# Substitutions in a minibinder against a Ureaplasma MG284/MPN403 family protein

The target is an MG284/MPN403 family protein from Ureaplasma, or possibly one domain of it.

Target sequence: MPVITPKVAQIRTIFQEYKKARHQLKALDIINEYSPSIATNVTQSIKWSKTLVEYTQIILNNMSREGSEILTHLYINEFQAKQLNYSPSSFYVKHKKAVDEFISLLNIYPSFAEKLFPNTPIIF

Starting binder: SDEEFQLHLRASELAYRVYRDFARRIGYDRANAVMRRAVRRLDELSSDPERIISVLEDFLRYLAERPDQRLTPEQIERLFERYAAPLQ

Computed backbone of the complex, before any changes:
């Protein structure tokens, strides 16, 4: 488990929201197949989830490949750090760099980030 | 609203494209610092994502026409401020 700093706590929350949004989108595909009227009633919530997923993916796509892979491995797939084939000291440095990179990209458009993640304080 | 969110997504994609172009010219650390100040200023001057998009598109066009122009971080920042001035 990486050390829990304020930035790590923020990243964990953002990716938890991302995963919830992805699961909601998958669940709606099933609901829409059986009950289109119910799917219509959740339209605004689905558009929010879709926007959140797309924005998070845009940030990951604009990160370094190594940084994006570290964050995906730890916070989306929830795999163990030891599976990344880094020494403990190398992992500490690269993980910190990946977290800093994600947050710096998030902060390029902070008013939108605050709209999408209202319960997560933006840390510079 | 959904339409507003889609405009903000487009604005963010353009902001990241400007950022990458700055990074190629002045390095990632300086590019990030310049972009955070620039986008924050645009957002403070206008909450209208269409105006933000227009400024970013104009600036990307300027840079695309001048791929070999050498600019310092200060010159890029001043140039960007000139494109943002009409947002008042």

All structures and substitution effects described here are computed predictions, not measurements.

## Trial 1

With p.His8Met/p.Tyr16Leu/p.Arg36Gln, predicted binding gets better. In the binder's first helix, Met8 keeps histidine's packing against target Phe112 but loses Tyr109. Leu16 gives up tyrosine's hydrogen bonds and retains only target Asn62 and Leu105. In the second helix, Gln36 meets target Asn107 and Ile108, where arginine had no stable contact. No substitution can be credited alone, and all three enter the parent, the best design so far.

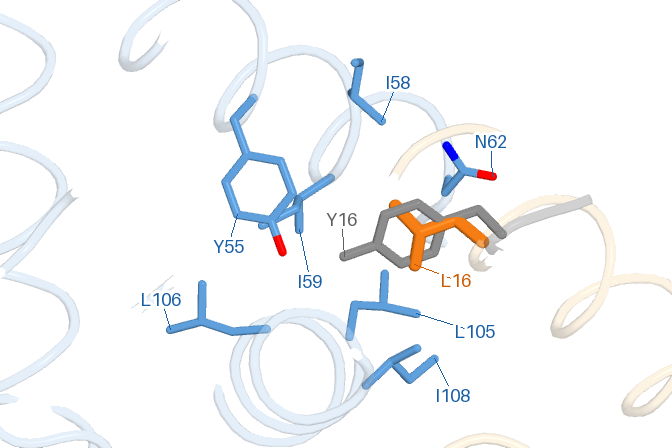
p.Tyr16Leu near target Tyr55, Ile58, Asn62 and Leu105, with the old side chain gray, the new one orange and target residues blue. In every panel, a dashed line is a polar contact in that particular model; the description keeps to bonds found in a majority of the models.

## Trial 2

p.Glu4Ile yields a binder predicted to grip far less firmly than the parent. Binder Glu4 forms a salt bridge with target Lys115, which isoleucine cannot do. That loss may contribute, but the variant cannot be reliably placed on the target. Glu4 stays.

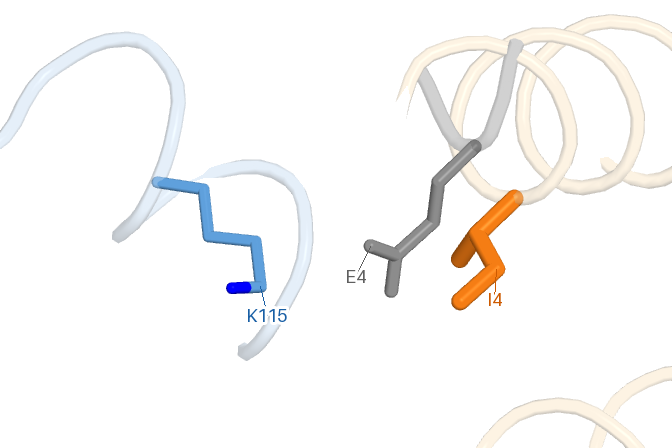
p.Glu4Ile beside target Lys115.

## Trial 3

In the p.Glu13Pro/p.Met35Lys/p.Ile52Ser variant, modelled recognition is far poorer than in the parent. Binder Glu13 and Met35 lie against target Ile58 and Ile108, respectively, while binder Ile52 grazes target Tyr109. No dependable binding arrangement emerges after the change. A helix-disrupting proline and a charge beside a hydrophobic residue are both plausible causes. The set is dropped.

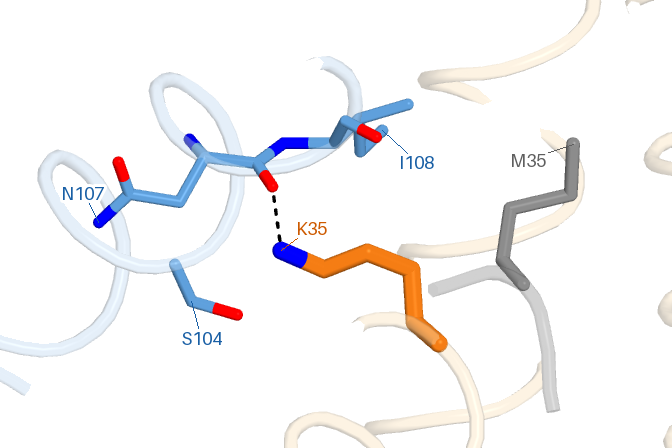
p.Met35Lys near target Ser104, Asn107 and Ile108.

## Trial 4

Predicted binding under p.Phe5Leu is improved. Leucine keeps the packing against target Trp48 and Thr51 and trades Phe112 for Lys115, while binder Asp2 gains a hydrogen bond to target Gln44. A smaller hydrophobic side chain may settle more easily beside the bulky tryptophan. Leu5 joins the parent.

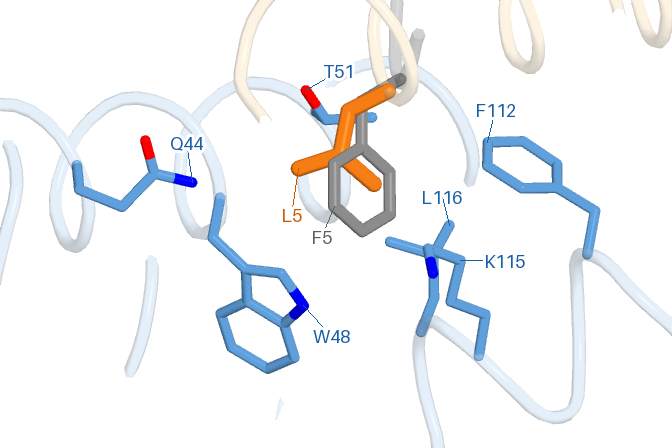
p.Phe5Leu among target Trp48, Thr51, Phe112 and Lys115.

## Trial 5

The p.Leu5Ile/p.Ala11Arg/p.Val18Ile variant is expected to bind less strongly than the parent. Ile5 holds target Trp48 and Thr51 but loses Lys115, perhaps because it branches closer to the backbone. Position 11 exchanges packing on target Tyr109 for a backbone hydrogen bond, and position 18 remains off the interface. The whole binder also shifts, obscuring individual effects. None is kept.

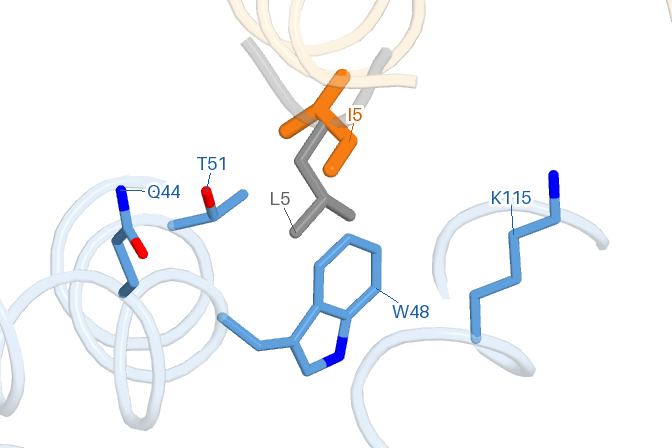
p.Leu5Ile near target Trp48, Thr51 and Lys115.

## Trial 6

When it comes to p.Asp2Asn/p.Leu5Met/p.Met35Leu, predicted binding gets worse. Neutral Asn2 loses the salt bridge to target Lys47 and the hydrogen bond to Gln44, and Met5 loses target Lys115. Leu35 packs more widely, against target Ser104, Leu105 and Ile108, and the binder moves. The losses near its N-terminus may outweigh that gain. The parent stands.

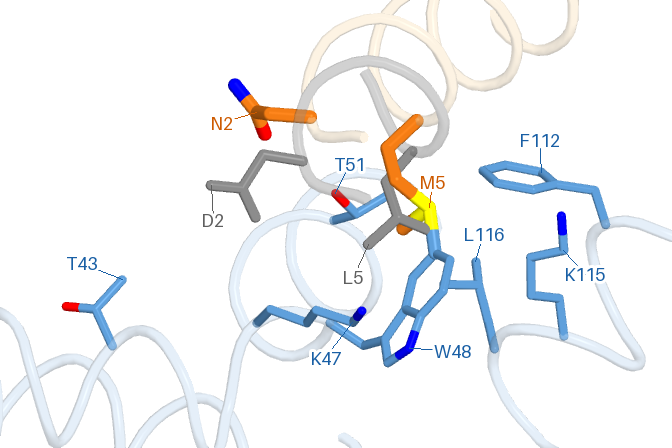
p.Leu5Met and p.Asp2Asn near target Lys47, Trp48, Thr51 and Lys115.

## Trial 7

p.Ser1Ala/p.Leu9His/p.Arg20Lys gives a looser predicted grip than the parent. His9 keeps leucine's neighbors, target Thr51, Glu54, Tyr55 and Phe112, and adds a hydrogen bond to Glu54. Lys20 bonds to target Asn62, while Ala1 loses a faint contact with target Gln44. Binder Gln6 also loses its bond to target Thr51. The new bonds may not repay burying a polar ring beside aromatic residues. The set is discarded.

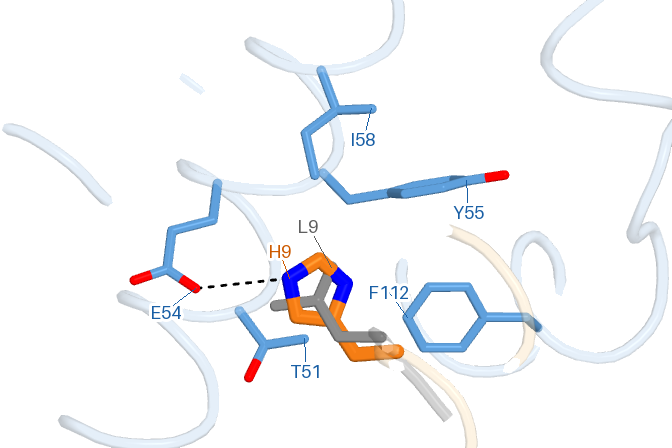
p.Leu9His among target Thr51, Glu54, Tyr55 and Phe112.

## Trial 8

For p.Ala11Ser/p.Ser12His/p.Ala15Ser, computed recognition falls far below the parent's. Ser11 only brushes target Tyr109, and Ser15 loses alanine's light touch on target Ile108. His12 meets the same target rings as serine: Tyr55, Tyr109 and Phe112. Its bulk may wedge the helix away, since the binder shifts and its Leu5 and Met8 both leave target Lys115. Nothing carries forward.

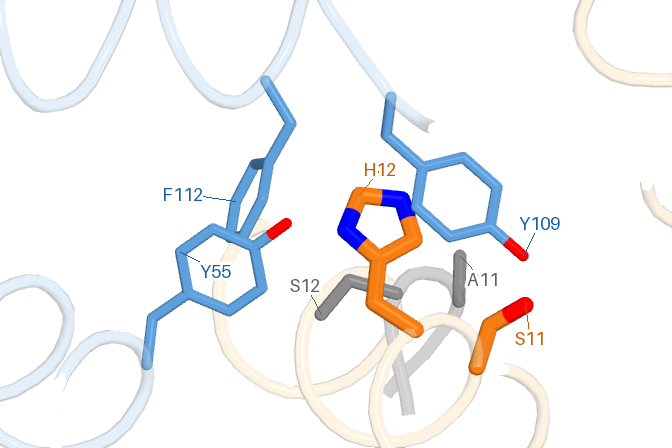
p.Ser12His and p.Ala11Ser beside target Tyr55, Tyr109 and Phe112.

## Trial 9

Modelled binding under p.Arg20His/p.Val39Leu/p.Asp43Ile is severely impaired. His20 hydrogen-bonds to target Asn62, and Leu39 adds target Ile108 to its contact with Tyr109. Ile43 replaces a hydrogen bond to target Ser111 with packing on Tyr109, from which binder Ala11 withdraws. Crowding around that tyrosine or the missing polar bond could be responsible. The parent is retained.

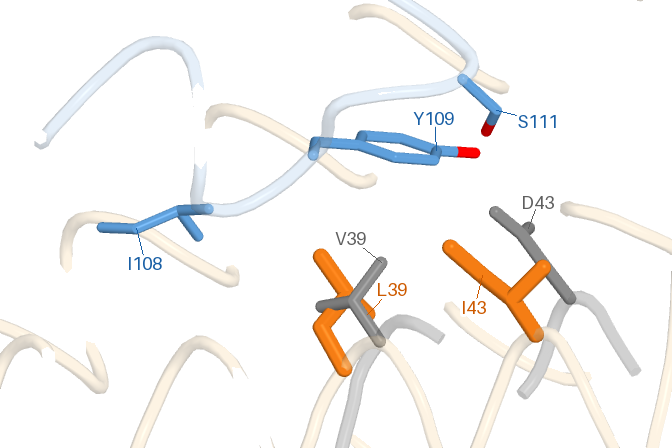
p.Val39Leu and p.Asp43Ile near target Ile108, Tyr109 and Ser111.

## Trial 10

With p.Ala11Arg alone, the binder is predicted to bind much less strongly than the parent. Arginine rests on target Tyr109, as alanine does, and binder Met8 gains that ring too. However, binder Asp2 and Asn32 lose hydrogen bonds to target Gln44 and Ser104, and binder Leu9 leaves target Thr51. The long side chain may disturb the fit in this parent, though the contacts hardly explain so large a drop. Ala11 remains.

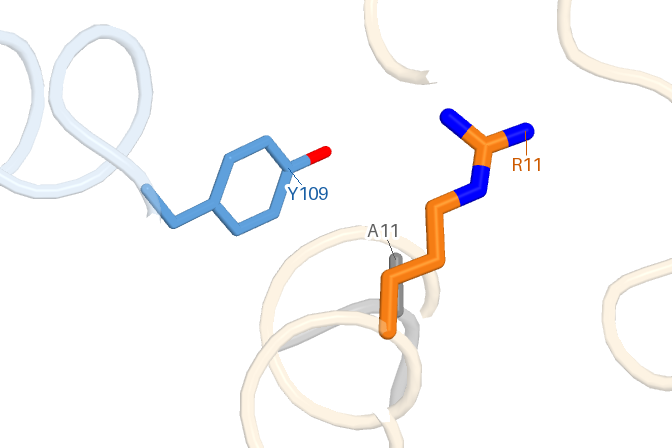
p.Ala11Arg beside target Tyr109.

## Trial 11

With p.Tyr19Trp, predicted binding gets worse. Both rings pack against target Leu105 and Ile108, so the larger one finds no new partner. Binder Val39 gains target Ile108, but the hydrogen bonds from binder Asp2 and Asn32 disappear. The extra bulk may fit less well here, and Tyr19 stays.

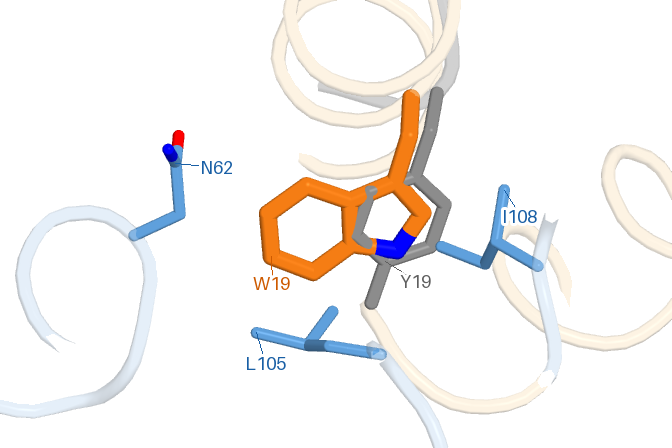
p.Tyr19Trp near target Asn62, Leu105 and Ile108.

## Trial 12

p.Asn32Arg/p.Gln36Glu/p.Ile52Met yields a binder expected to hold less firmly than the parent. Arg32 still touches target Ser104 but lacks asparagine's bond to its backbone. Glu36 loses target Asn107 and Ile108, while Met52 packs more fully on target Tyr109. Neutral amides may suit this uncharged patch better than charged groups. All three are dropped.

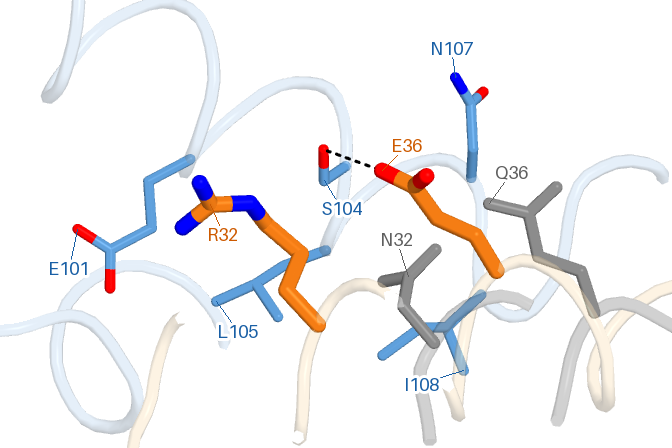
p.Asn32Arg and p.Gln36Glu near target Ser104, Asn107 and Ile108.

## Trial 13

In the p.Leu7Glu/p.Ser12Val/p.Pro86Ala variant, predicted recognition is poorer than in the parent. Binder positions 7 and 86 have no lasting target contact before or after. Val12 keeps target Tyr55, Tyr109 and Phe112, but the binder shifts and its Leu5 loses target Lys115. As with histidine, this suggests limited room at position 12, although neither substitution is tested alone. The parent stands.

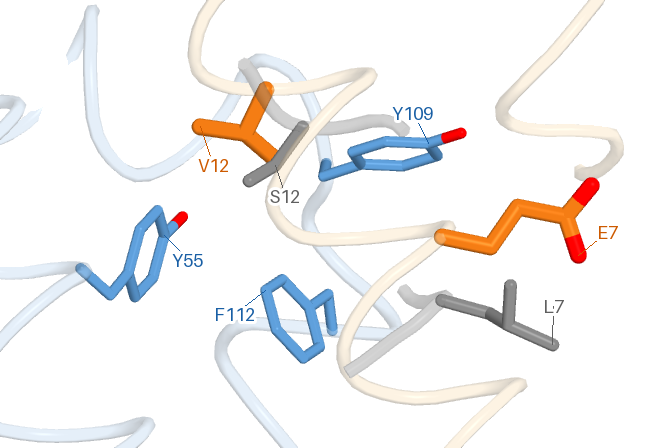
p.Ser12Val and p.Leu7Glu, with target Tyr55, Tyr109 and Phe112.

## Trial 14

Predicted binding under p.Met8Tyr is roughly preserved. Tyrosine keeps methionine's packing on target Phe112 and Lys115 and adds Tyr109, while binder Asp2 loses its bond to target Gln44. This site appears to accept either a flexible hydrophobic chain or an aromatic ring. Met8 is kept.

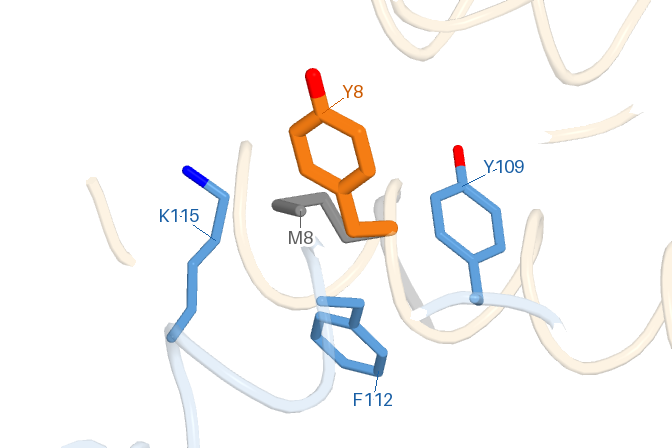
p.Met8Tyr among target Tyr109, Phe112 and Lys115.

## Trial 15

The p.Ala11Arg/p.Phe22Leu/p.Tyr83Phe variant is predicted to bind more strongly than the parent. Arg11 again rests on target Tyr109, and neither position 22 nor 83 has a stable target contact before or after. Binder Met8 gains target Tyr109 and binder Leu16 gains target Ile58 and Ile59, although binder Ser12 leaves Tyr109.

Since p.Ala11Arg alone fares far worse on the same parent, one or both of its companions evidently matter, perhaps by adjusting how the binder's helices pack together. The contacts do not settle how. All three enter the parent.

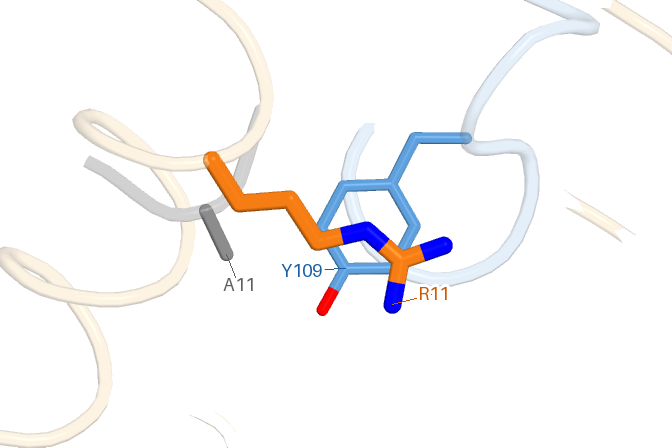
p.Ala11Arg next to target Tyr109.

## Trial 16

As for p.Arg20Ser, predicted binding stays about where it was. Serine still touches target Asn62 but lacks arginine's hydrogen bond to the backbone of target Asn61, which suggests that this bond contributes little. Arg20 is retained.

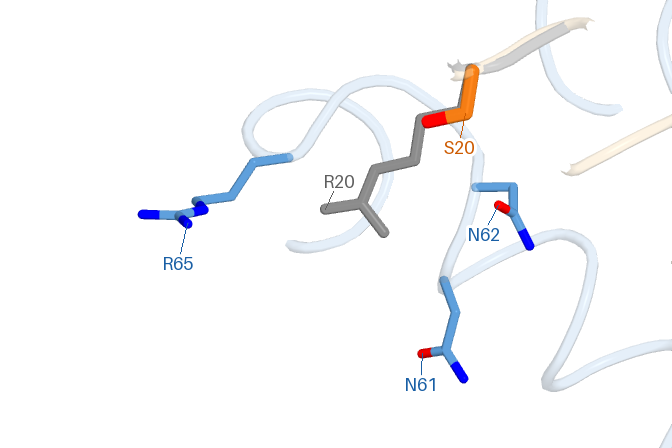
p.Arg20Ser near target Asn61, Asn62 and Arg65.

## The final design

The best design comes from trial 15 and carries p.Phe5Leu/p.His8Met/p.Ala11Arg/p.Tyr16Leu/p.Phe22Leu/p.Arg36Gln/p.Tyr83Phe. Its interface is confidently modelled, and its predicted binding is far better than the starting binder's.

Final binder: SDEELQLMLRRSELALRVYRDLARRIGYDRANAVMQRAVRRLDELSSDPERIISVLEDFLRYLAERPDQRLTPEQIERLFERFAAPLQ

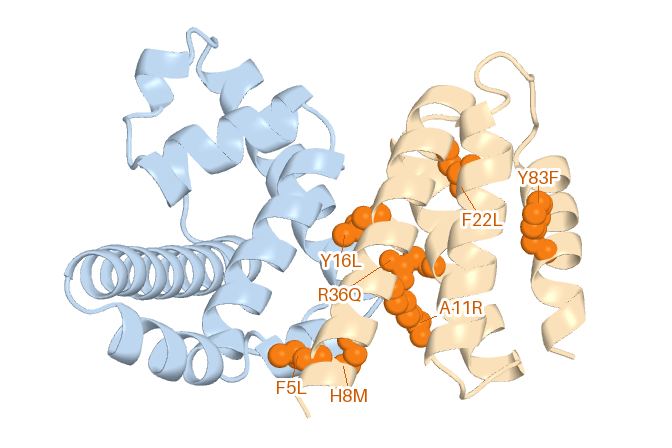
The final complex, with the target pale blue, the binder pale orange and side chains that differ from the start as orange spheres.

## What the target wants

The predictions favor a largely hydrophobic face on the binder's first helix. Leu5 sits against target Trp48 and Thr51, methionine or tyrosine at position 8 against Phe112, Leu9 against Tyr55 and Phe112, and Leu16 against Ile58, Ile59 and Leu105. A small Ser12 appears to fit best among the target's aromatic rings, and Tyr19 is preferred to tryptophan beside target Leu105.

Around this face, they favor acidic residues at binder positions 2 and 4, near target Lys47 and Lys115. On the second helix, neutral Asn32 and Gln36 meet target Ser104, Asn107 and Ile108, with Val39 also against Ile108. Position 20 accepts arginine or serine.

Features to avoid, mostly inferred from grouped substitutions, are proline within the first helix, histidine at position 9, bulk at 12, 39 or 43, and charges at 32, 35 or 36. Arg11 is favored only in the company of Leu22 and Phe83, so residues away from the interface deserve attention, and added contacts alone do not ensure better predicted binding.